Target, tubulin-specific chaperone A from Agaricales: MLKRRCGSVTSESIISSLLIFLDSPSNYCTELFIKMSDIAAVRRQLKIKAGSVQRLAKETGVYAKETEQLIARKDKFIADGAEEWDIKNATKMVDESEKMVVDTKTRLDKAVADLKQLIASAKEETNLAQDEELIKAEKIVEETAAL

Starting design, a 63-residue minibinder: GFREEALAYLRAGDRDGVRAVLRRYGLTAFQQRRLMRQLADDDDEMANLFFDVITEVEAEEDD

Co-folded model of the target and the binder:
Amino acid sequence: MLKRRCGSVTSESIISSLLIFLDSPSNYCTELFIKMSDIAAVRRQLKIKAGSVQRLAKETGVYAKETEQLIARKDKFIADGAEEWDIKNATKMVDESEKMVVDTKTRLDKAVADLKQLIASAKEETNLAQDEELIKAEKIVEETAAL
Amino acid sequence: GFREEALAYLRAGDRDGVRAVLRRYGLTAFQQRRLMRQLADDDDEMANLFFDVITEVEAEEDD
Repeated sequence: MLKRRCGSVTSESIISSLLIFLDSPSNYCTELFIKMSDIAAVRRQLKIKAGSVQRLAKETGVYAKETEQLIARKDKFIADGAEEWDIKNATKMVDESEKMVVDTKTRLDKAVADLKQLIASAKEETNLAQDEELIKAEKIVEETAAL
Repeated sequence: GFREEALAYLRAGDRDGVRAVLRRYGLTAFQQRRLMRQLADDDDEMANLFFDVITEVEAEEDD
């Protein structure tokens, strides 16, 4: 009798399957289990997005340093009187590397904005203010803002 | 090929496999980072894993 109310209305696949063996009389148990799953998903997204911010911040520095090295290599070719093809190729590598720096900075700005939004949402809806992943994410945002 | 092999390890989350592929093909750090952008651009989790492995490989080489 209760199965037809709970199973039909609640959705779905994973949670309904897990609850089949329990004669669960109310949405209370299902709702609590869904909330635990939502918390885990938010923690996973915090970890991934914080990792992306950290990665993109490091990549920006790495590409900037590589650009400097490629410029120096191009200048040496010119000073040594290298063939036109070598100079043209070195110039192309500098141009490509400069584009990667700009692109990476753009991706970093978006990743920081996305992470800030997730942090704000997590604090309001999921009660995760003391969670280790949220604290780590806030620290990464703060460190990235300091450059 | 190299790309197919690297992507298979990335999808599996197999850090040791990714590391082995990077070492086997002798790519420069510049080439490795461009490849990361090509293979994992749409998936932050794979990109994070790939980046971590690249960083570890660079640190293991003579400083």

The site is a helical surface where the target's basic Arg44, Arg55, Lys58 and Arg107 lie beside acidic Glu59, Glu66 and Asp103, with nonpolar patches at Ile48, Val62 and Tyr63. The binder meets it with its third and fourth helices.

Every structure and outcome here is computed, and none rests on measured binding. Each mutant is compared with the parent, the best design so far. Swaps are always in the binder.

## Mutant 1

With Arg33 to Lys and Glu45 to Ile, the design ranks much lower. Lysine keeps the salt bridge to the target's Glu66 but loses Val62. Isoleucine still touches target Ile48 but cannot pair with Arg44, and the binder's Arg37 also lets go of Glu59. The lost charge pairs may explain the drop.

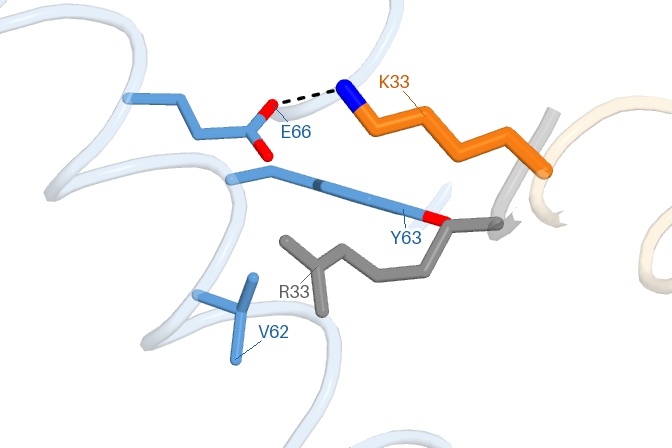
Arg33 to Lys beside Val62, Tyr63 and Glu66, with the old side chain gray, the new one orange and target residues blue. These views use one predicted model apiece and draw its polar contacts as dashes; the text counts only contacts that most of the models share.

## Mutant 2

Ala40 to Gly and Asp63 to Gln are expected to help, and this becomes the parent. Gly40 only grazes the target's Arg55, and Gln63 makes no lasting contact. The binder's Met36 gains contact with target Glu59 as Phe51 loses it. These small shifts do not clearly explain the gain.

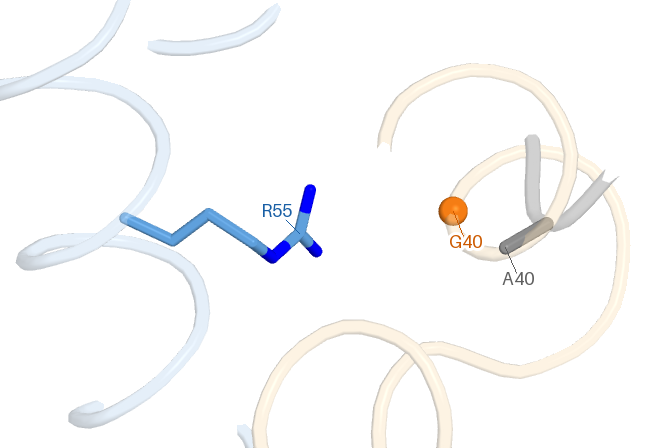
Ala40 to Gly near the target's Arg55.

## Mutant 3

Arg33 to Tyr with Asp44 to Phe ranks lower. The tyrosine spreads across the target's Lys58, Glu59, Val62 and Tyr63 but gives up the Glu66 salt bridge. The phenylalanine trades polar bonds to target Ser52 and Arg55 for contact with Lys47 and Ile48. The binder shifts, and its Asp41 loses Arg107. Extra packing apparently fails to repay these losses.

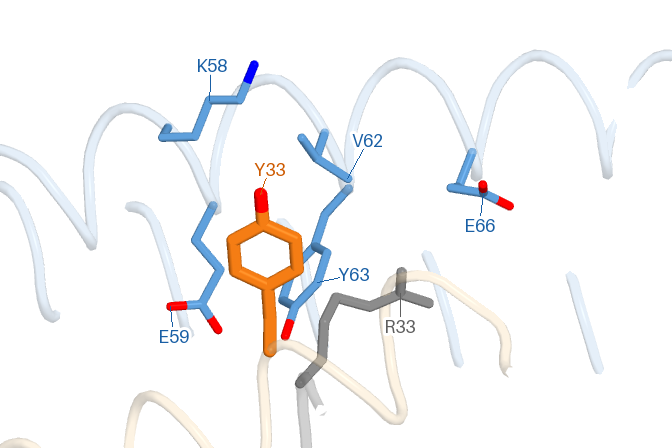
Arg33 to Tyr among target Lys58, Glu59, Val62, Tyr63 and Glu66.

## Mutant 4

Asn48 to Ala plus Phe51 to Tyr is expected to hurt badly, leaving no dependable binding arrangement. In the parent, Asn48 sits against the target's Gly51 and hydrogen-bonds to Arg55 and the backbone of Ile48 and Ser52, bonds a methyl group cannot make. Tyrosine adds a hydroxyl to a ring that lies along target Gln54, Arg55 and Lys58.

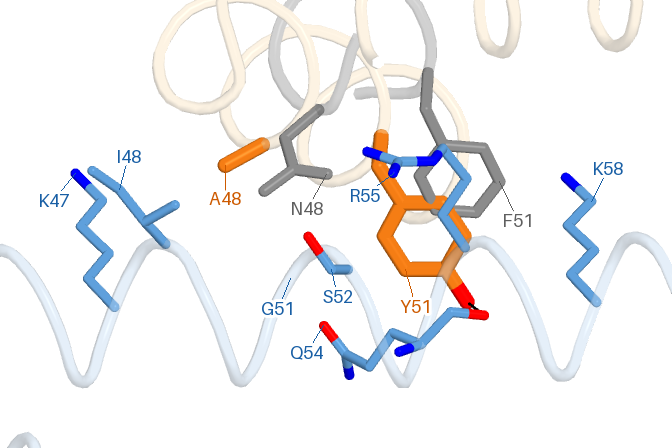
Phe51 to Tyr and Asn48 to Ala near target Ile48, Ser52, Arg55 and Lys58.

## Mutant 5

Asp44 to Glu, Glu45 to Tyr, Asn48 to Ser and Phe51 to Val together rank far lower. The binder's placement becomes uncertain. The charge facing target Arg44 is gone, and serine and valine may be too short to replace the amide and ring.

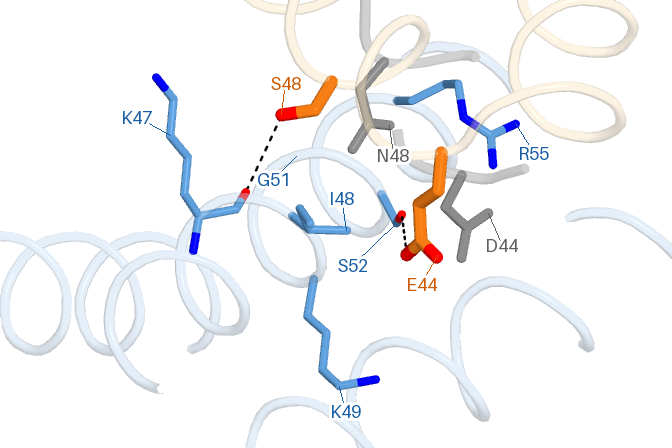
Asn48 to Ser and Asp44 to Glu near target Ile48, Ser52 and Arg55.

## Mutant 6

Arg37 to Thr and Phe51 to Lys rank much lower, with no reliable docking. The parent's Arg37 pairs with the target's Asp103 and hydrogen-bonds to Thr104, probably beyond threonine's reach. Lys51 would bring a positive charge close to target Arg55 and Lys58.

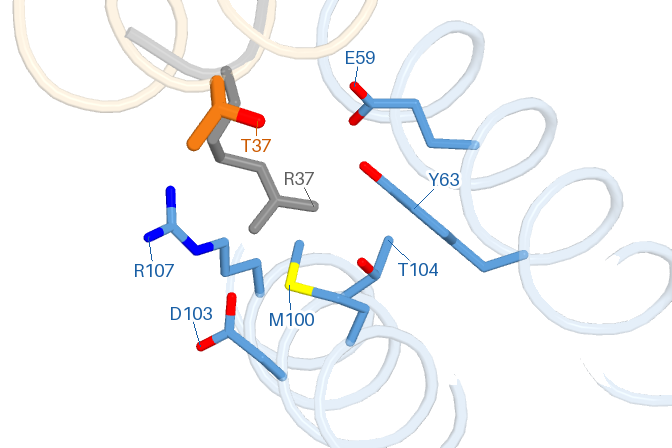
Arg37 to Thr, overlaid on the parent's pose, near target Asp103, Thr104 and Arg107.

## Mutant 7

Combining Arg33 to Thr, Asp44 to Ile, Ala47 to Gln and Asn48 to His is expected to hurt severely. No trustworthy complex emerges. The swaps remove the charges that pair with target Glu66 and Arg55 and enlarge two residues close to Arg55, so the cause cannot be narrowed down.

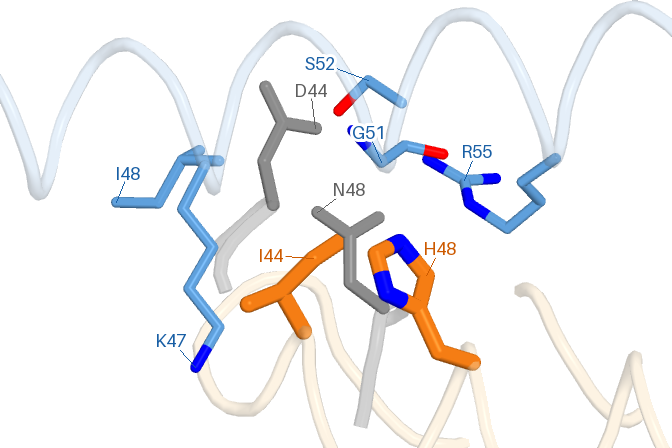
Asn48 to His and Asp44 to Ile near target Ile48, Ser52 and Arg55.

## Mutant 8

Gly40 to Glu with Glu45 to Pro ranks far below the parent, and the fit is unresolved. Glutamate might suit the nearby target Arg55, but proline removes the partner of Arg44 and could distort the binder's fourth helix.

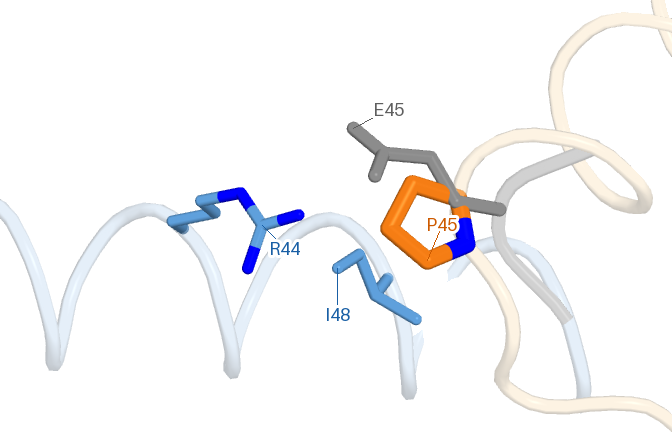
Glu45 to Pro, overlaid on the parent's pose, beside target Arg44 and Ile48.

## Mutant 9

After Ala29 to Pro and Asn48 to Ala, the design ranks much lower and has no settled position. Ala29 makes no lasting target contact, which casts suspicion on the loss of Asn48's hydrogen bonds, although proline could also disturb the third helix.

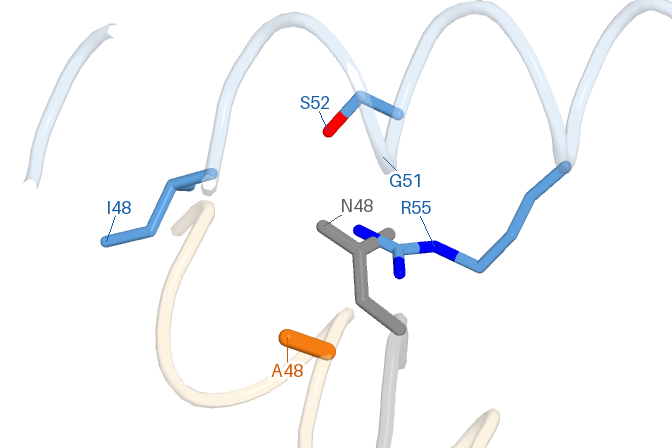
Asn48 to Ala facing target Ile48, Gly51, Ser52 and Arg55.

## Mutant 10

Asp41 to Trp and Asn48 to Arg are expected to hurt greatly. How this mutant would sit is unclear. Tryptophan cannot keep the salt bridge to target Arg107, and arginine is probably too long for the space over target Gly51.

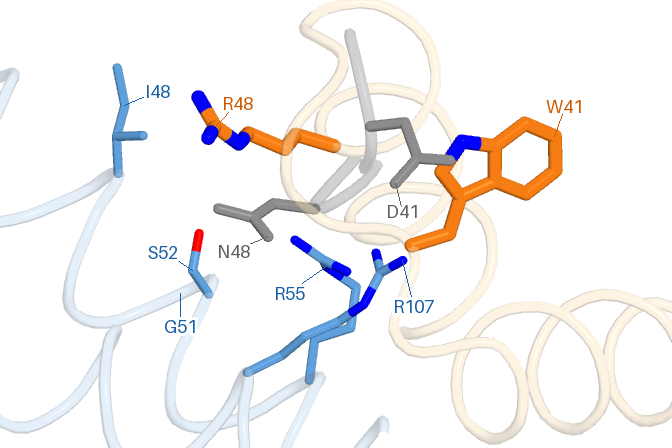
Asn48 to Arg and Asp41 to Trp, overlaid on the parent's pose, near target Gly51, Arg55 and Arg107.

## Mutant 11

Glu45 to Leu with Asn48 to Arg ranks far lower, again without a credible placement. Leucine could suit the target's Ile48 but leaves Arg44 without its partner, while the new arginine may repel target Arg55.

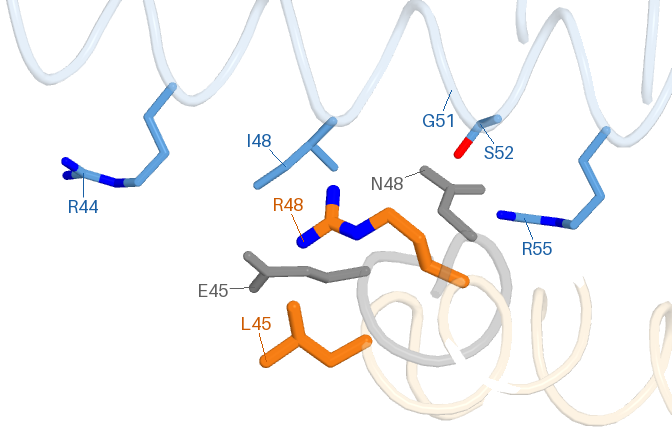
Asn48 to Arg and Glu45 to Leu near target Arg44, Ile48 and Arg55.

## Mutant 12

Asp41 to Phe and Ala47 to Pro are expected to hurt heavily, and the docking is doubtful. The charge facing target Arg107 disappears, and proline may kink the binder's helix where alanine rests against target Arg55.

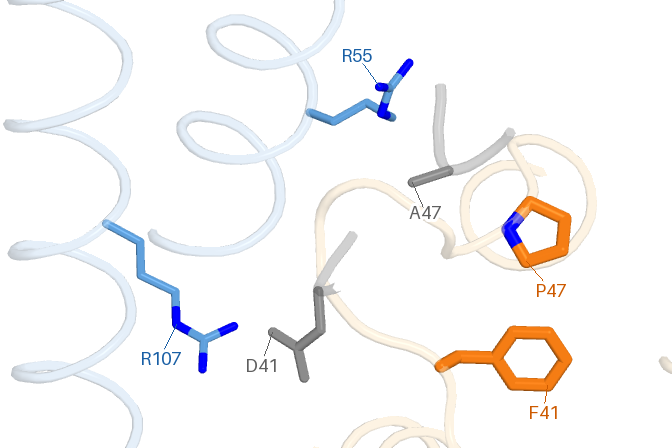
Ala47 to Pro and Asp41 to Phe beside target Arg55 and Arg107.

## Mutant 13

Phe2 to Tyr, Gly13 to Glu, Thr55 to Glu and Glu61 to Ala together rank higher, and all four pass into the new parent. Only Glu55 holds a contact with the target, forming a salt bridge to Lys58 where threonine had none. That is the likeliest source of the gain, though it is not isolated. The binder's Asp44 loses its hydrogen bond to Ser52.

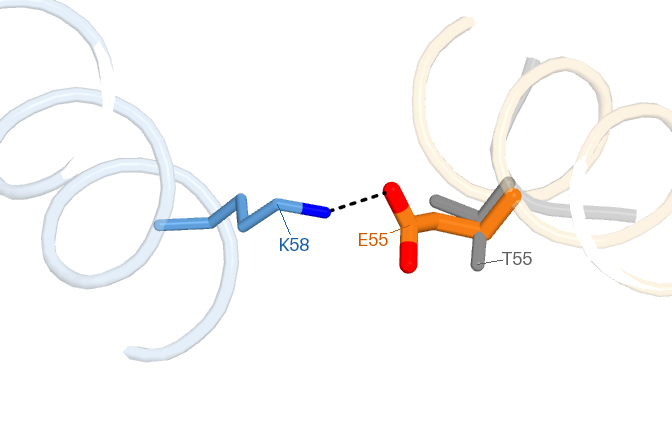
Thr55 to Glu beside the target's Lys58.

## Mutant 14

Met36 to Glu, Arg37 to Tyr, Asp44 to Ser and Ala47 to Lys rank much lower. Glu36 turns methionine's contact with target Arg55 into a salt bridge but sits near the like-charged Glu59. Tyr37 keeps only a hydrogen bond in place of the Asp103 salt bridge, despite touching Met100. Ser44 gives up the pairing with Arg55, and Lys47 approaches the target's Arg55 and Arg107. Poorer charge matching is a plausible cause.

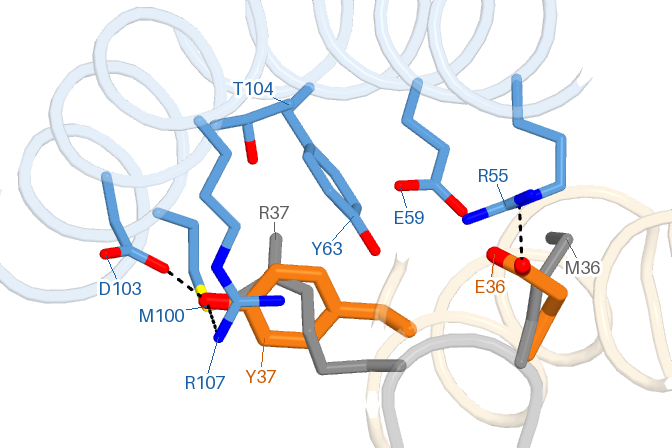
Arg37 to Tyr and Met36 to Glu near target Arg55, Glu59, Asp103 and Arg107.

## Mutant 15

Gln32 to Leu with Met36 to Gln is expected to hurt sharply. Gln36 trades contact with target Arg55 for a hydrogen bond to Glu59, while position 32 stays off the interface. The binder's Arg33 loses Val62 and cedes Glu66 to Arg34, and Phe51 loses target Gln54. This rearrangement may be the cost.

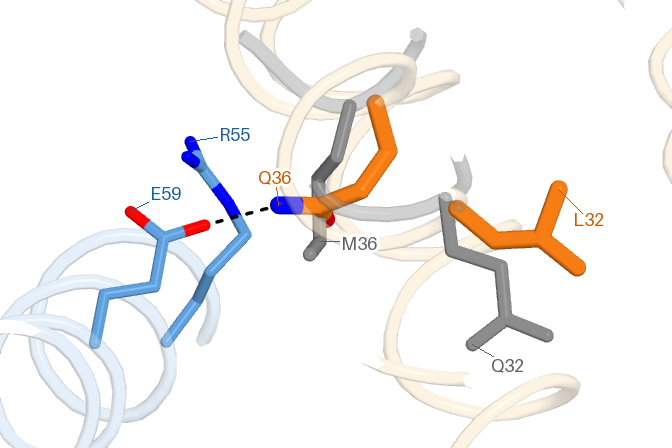
Met36 to Gln and Gln32 to Leu, with target Arg55 and Glu59.

## Mutant 16

Asn48 to Asp plus Phe51 to Tyr ranks far lower, with no convincing complex. Aspartate matches asparagine in size but cannot donate hydrogen bonds to the target's backbone carbonyls. That could matter, although the tyrosine's share is unknown.

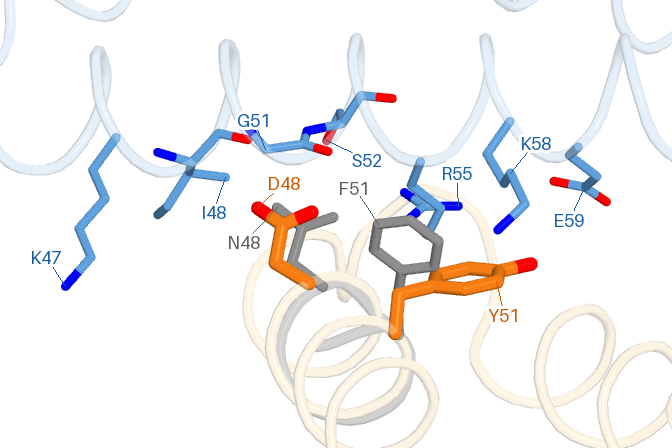
Phe51 to Tyr and Asn48 to Asp, overlaid on the parent's pose, near target Ile48, Ser52, Arg55 and Lys58.

## Mutant 17

Ala8 to Arg and Met36 to Gln rank higher and give a new parent. Arg8 has no lasting target contact. Gln36 hydrogen-bonds to target Glu59 and this time stays against Arg55, a setting that plausibly suits a neutral amide. Since the same swap appears in mutant 15, its effect seems to depend on its companion, and it cannot take sole credit.

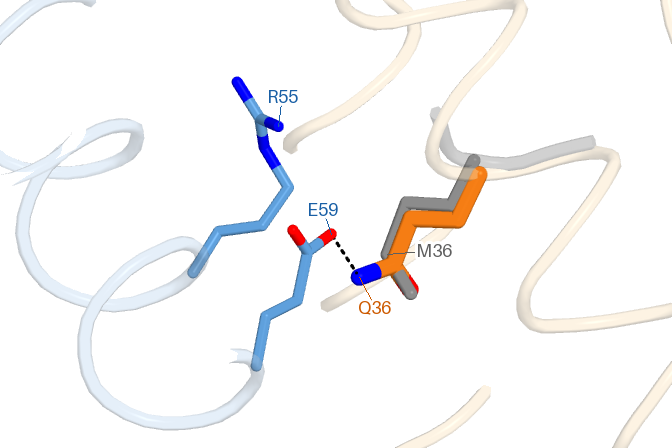
Met36 to Gln beside target Arg55 and Glu59.

## Mutant 18

Phe51 to Leu with Glu55 to Leu is expected to hurt substantially. Leu51 touches only the target's Arg55, where the ring also covered Gln54 and Lys58. Leu55 reaches target Lys58 but forms no salt bridge. Both losses probably contribute.

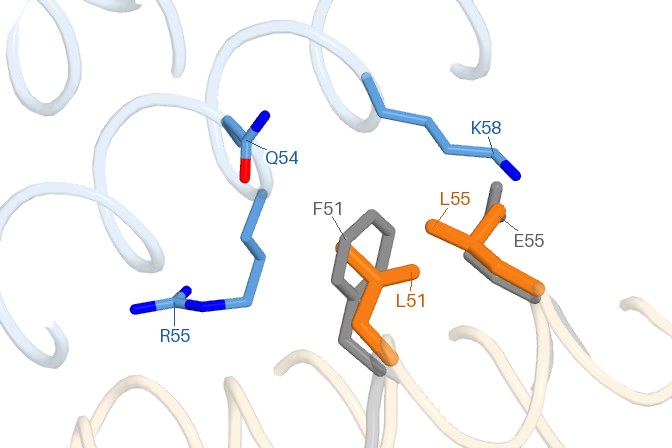
Phe51 to Leu and Glu55 to Leu facing target Gln54, Arg55 and Lys58.

## The best design

Mutant 17, which also carries the swaps of mutants 2 and 13, is the best overall. It ranks far higher than the start, and its interface is predicted with confidence.

Final sequence: GYREEALRYLRAEDRDGVRAVLRRYGLTAFQQRRLQRQLGDDDDEMANLFFDVIEEVEAEADQ

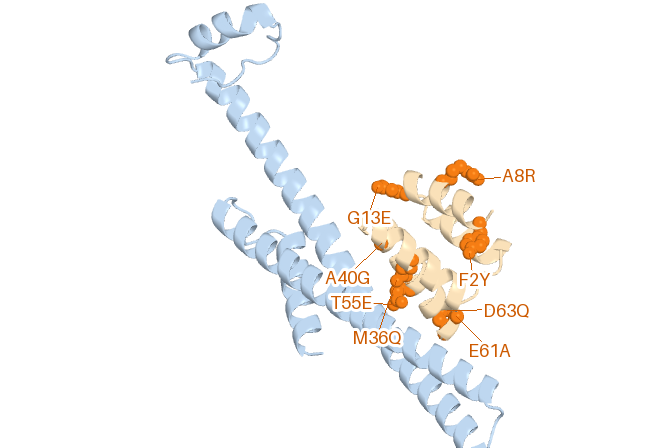
The final complex, with the target pale blue, the binder pale orange and side chains that differ from the start as orange spheres.

## What this target wants

The predictions favor a compact polar center flanked by matched charges. Because swaps always come in groups, each preference is an inference.

At the center, they favor the binder's Asn48, whose amide bonds to the target's backbone and Arg55; every mutant replacing it loses a reliable placement. Beside it, Phe51 supplies a broad nonpolar ring and Ala47 a small side chain against target Arg55.

Around these, acidic Asp41, Asp44, Glu45 and Glu55 meet the target's Arg107, Arg55, Arg44 and Lys58, respectively. The binder's Arg33 reaches target Glu66, and Arg37 reaches Glu59 and Asp103. Gln36 can span target Arg55 and Glu59, depending on context.

The predictions argue against trading salt bridges for hydrophobic bulk, adding positive charge near the target's Arg55, and putting proline in either contact helix.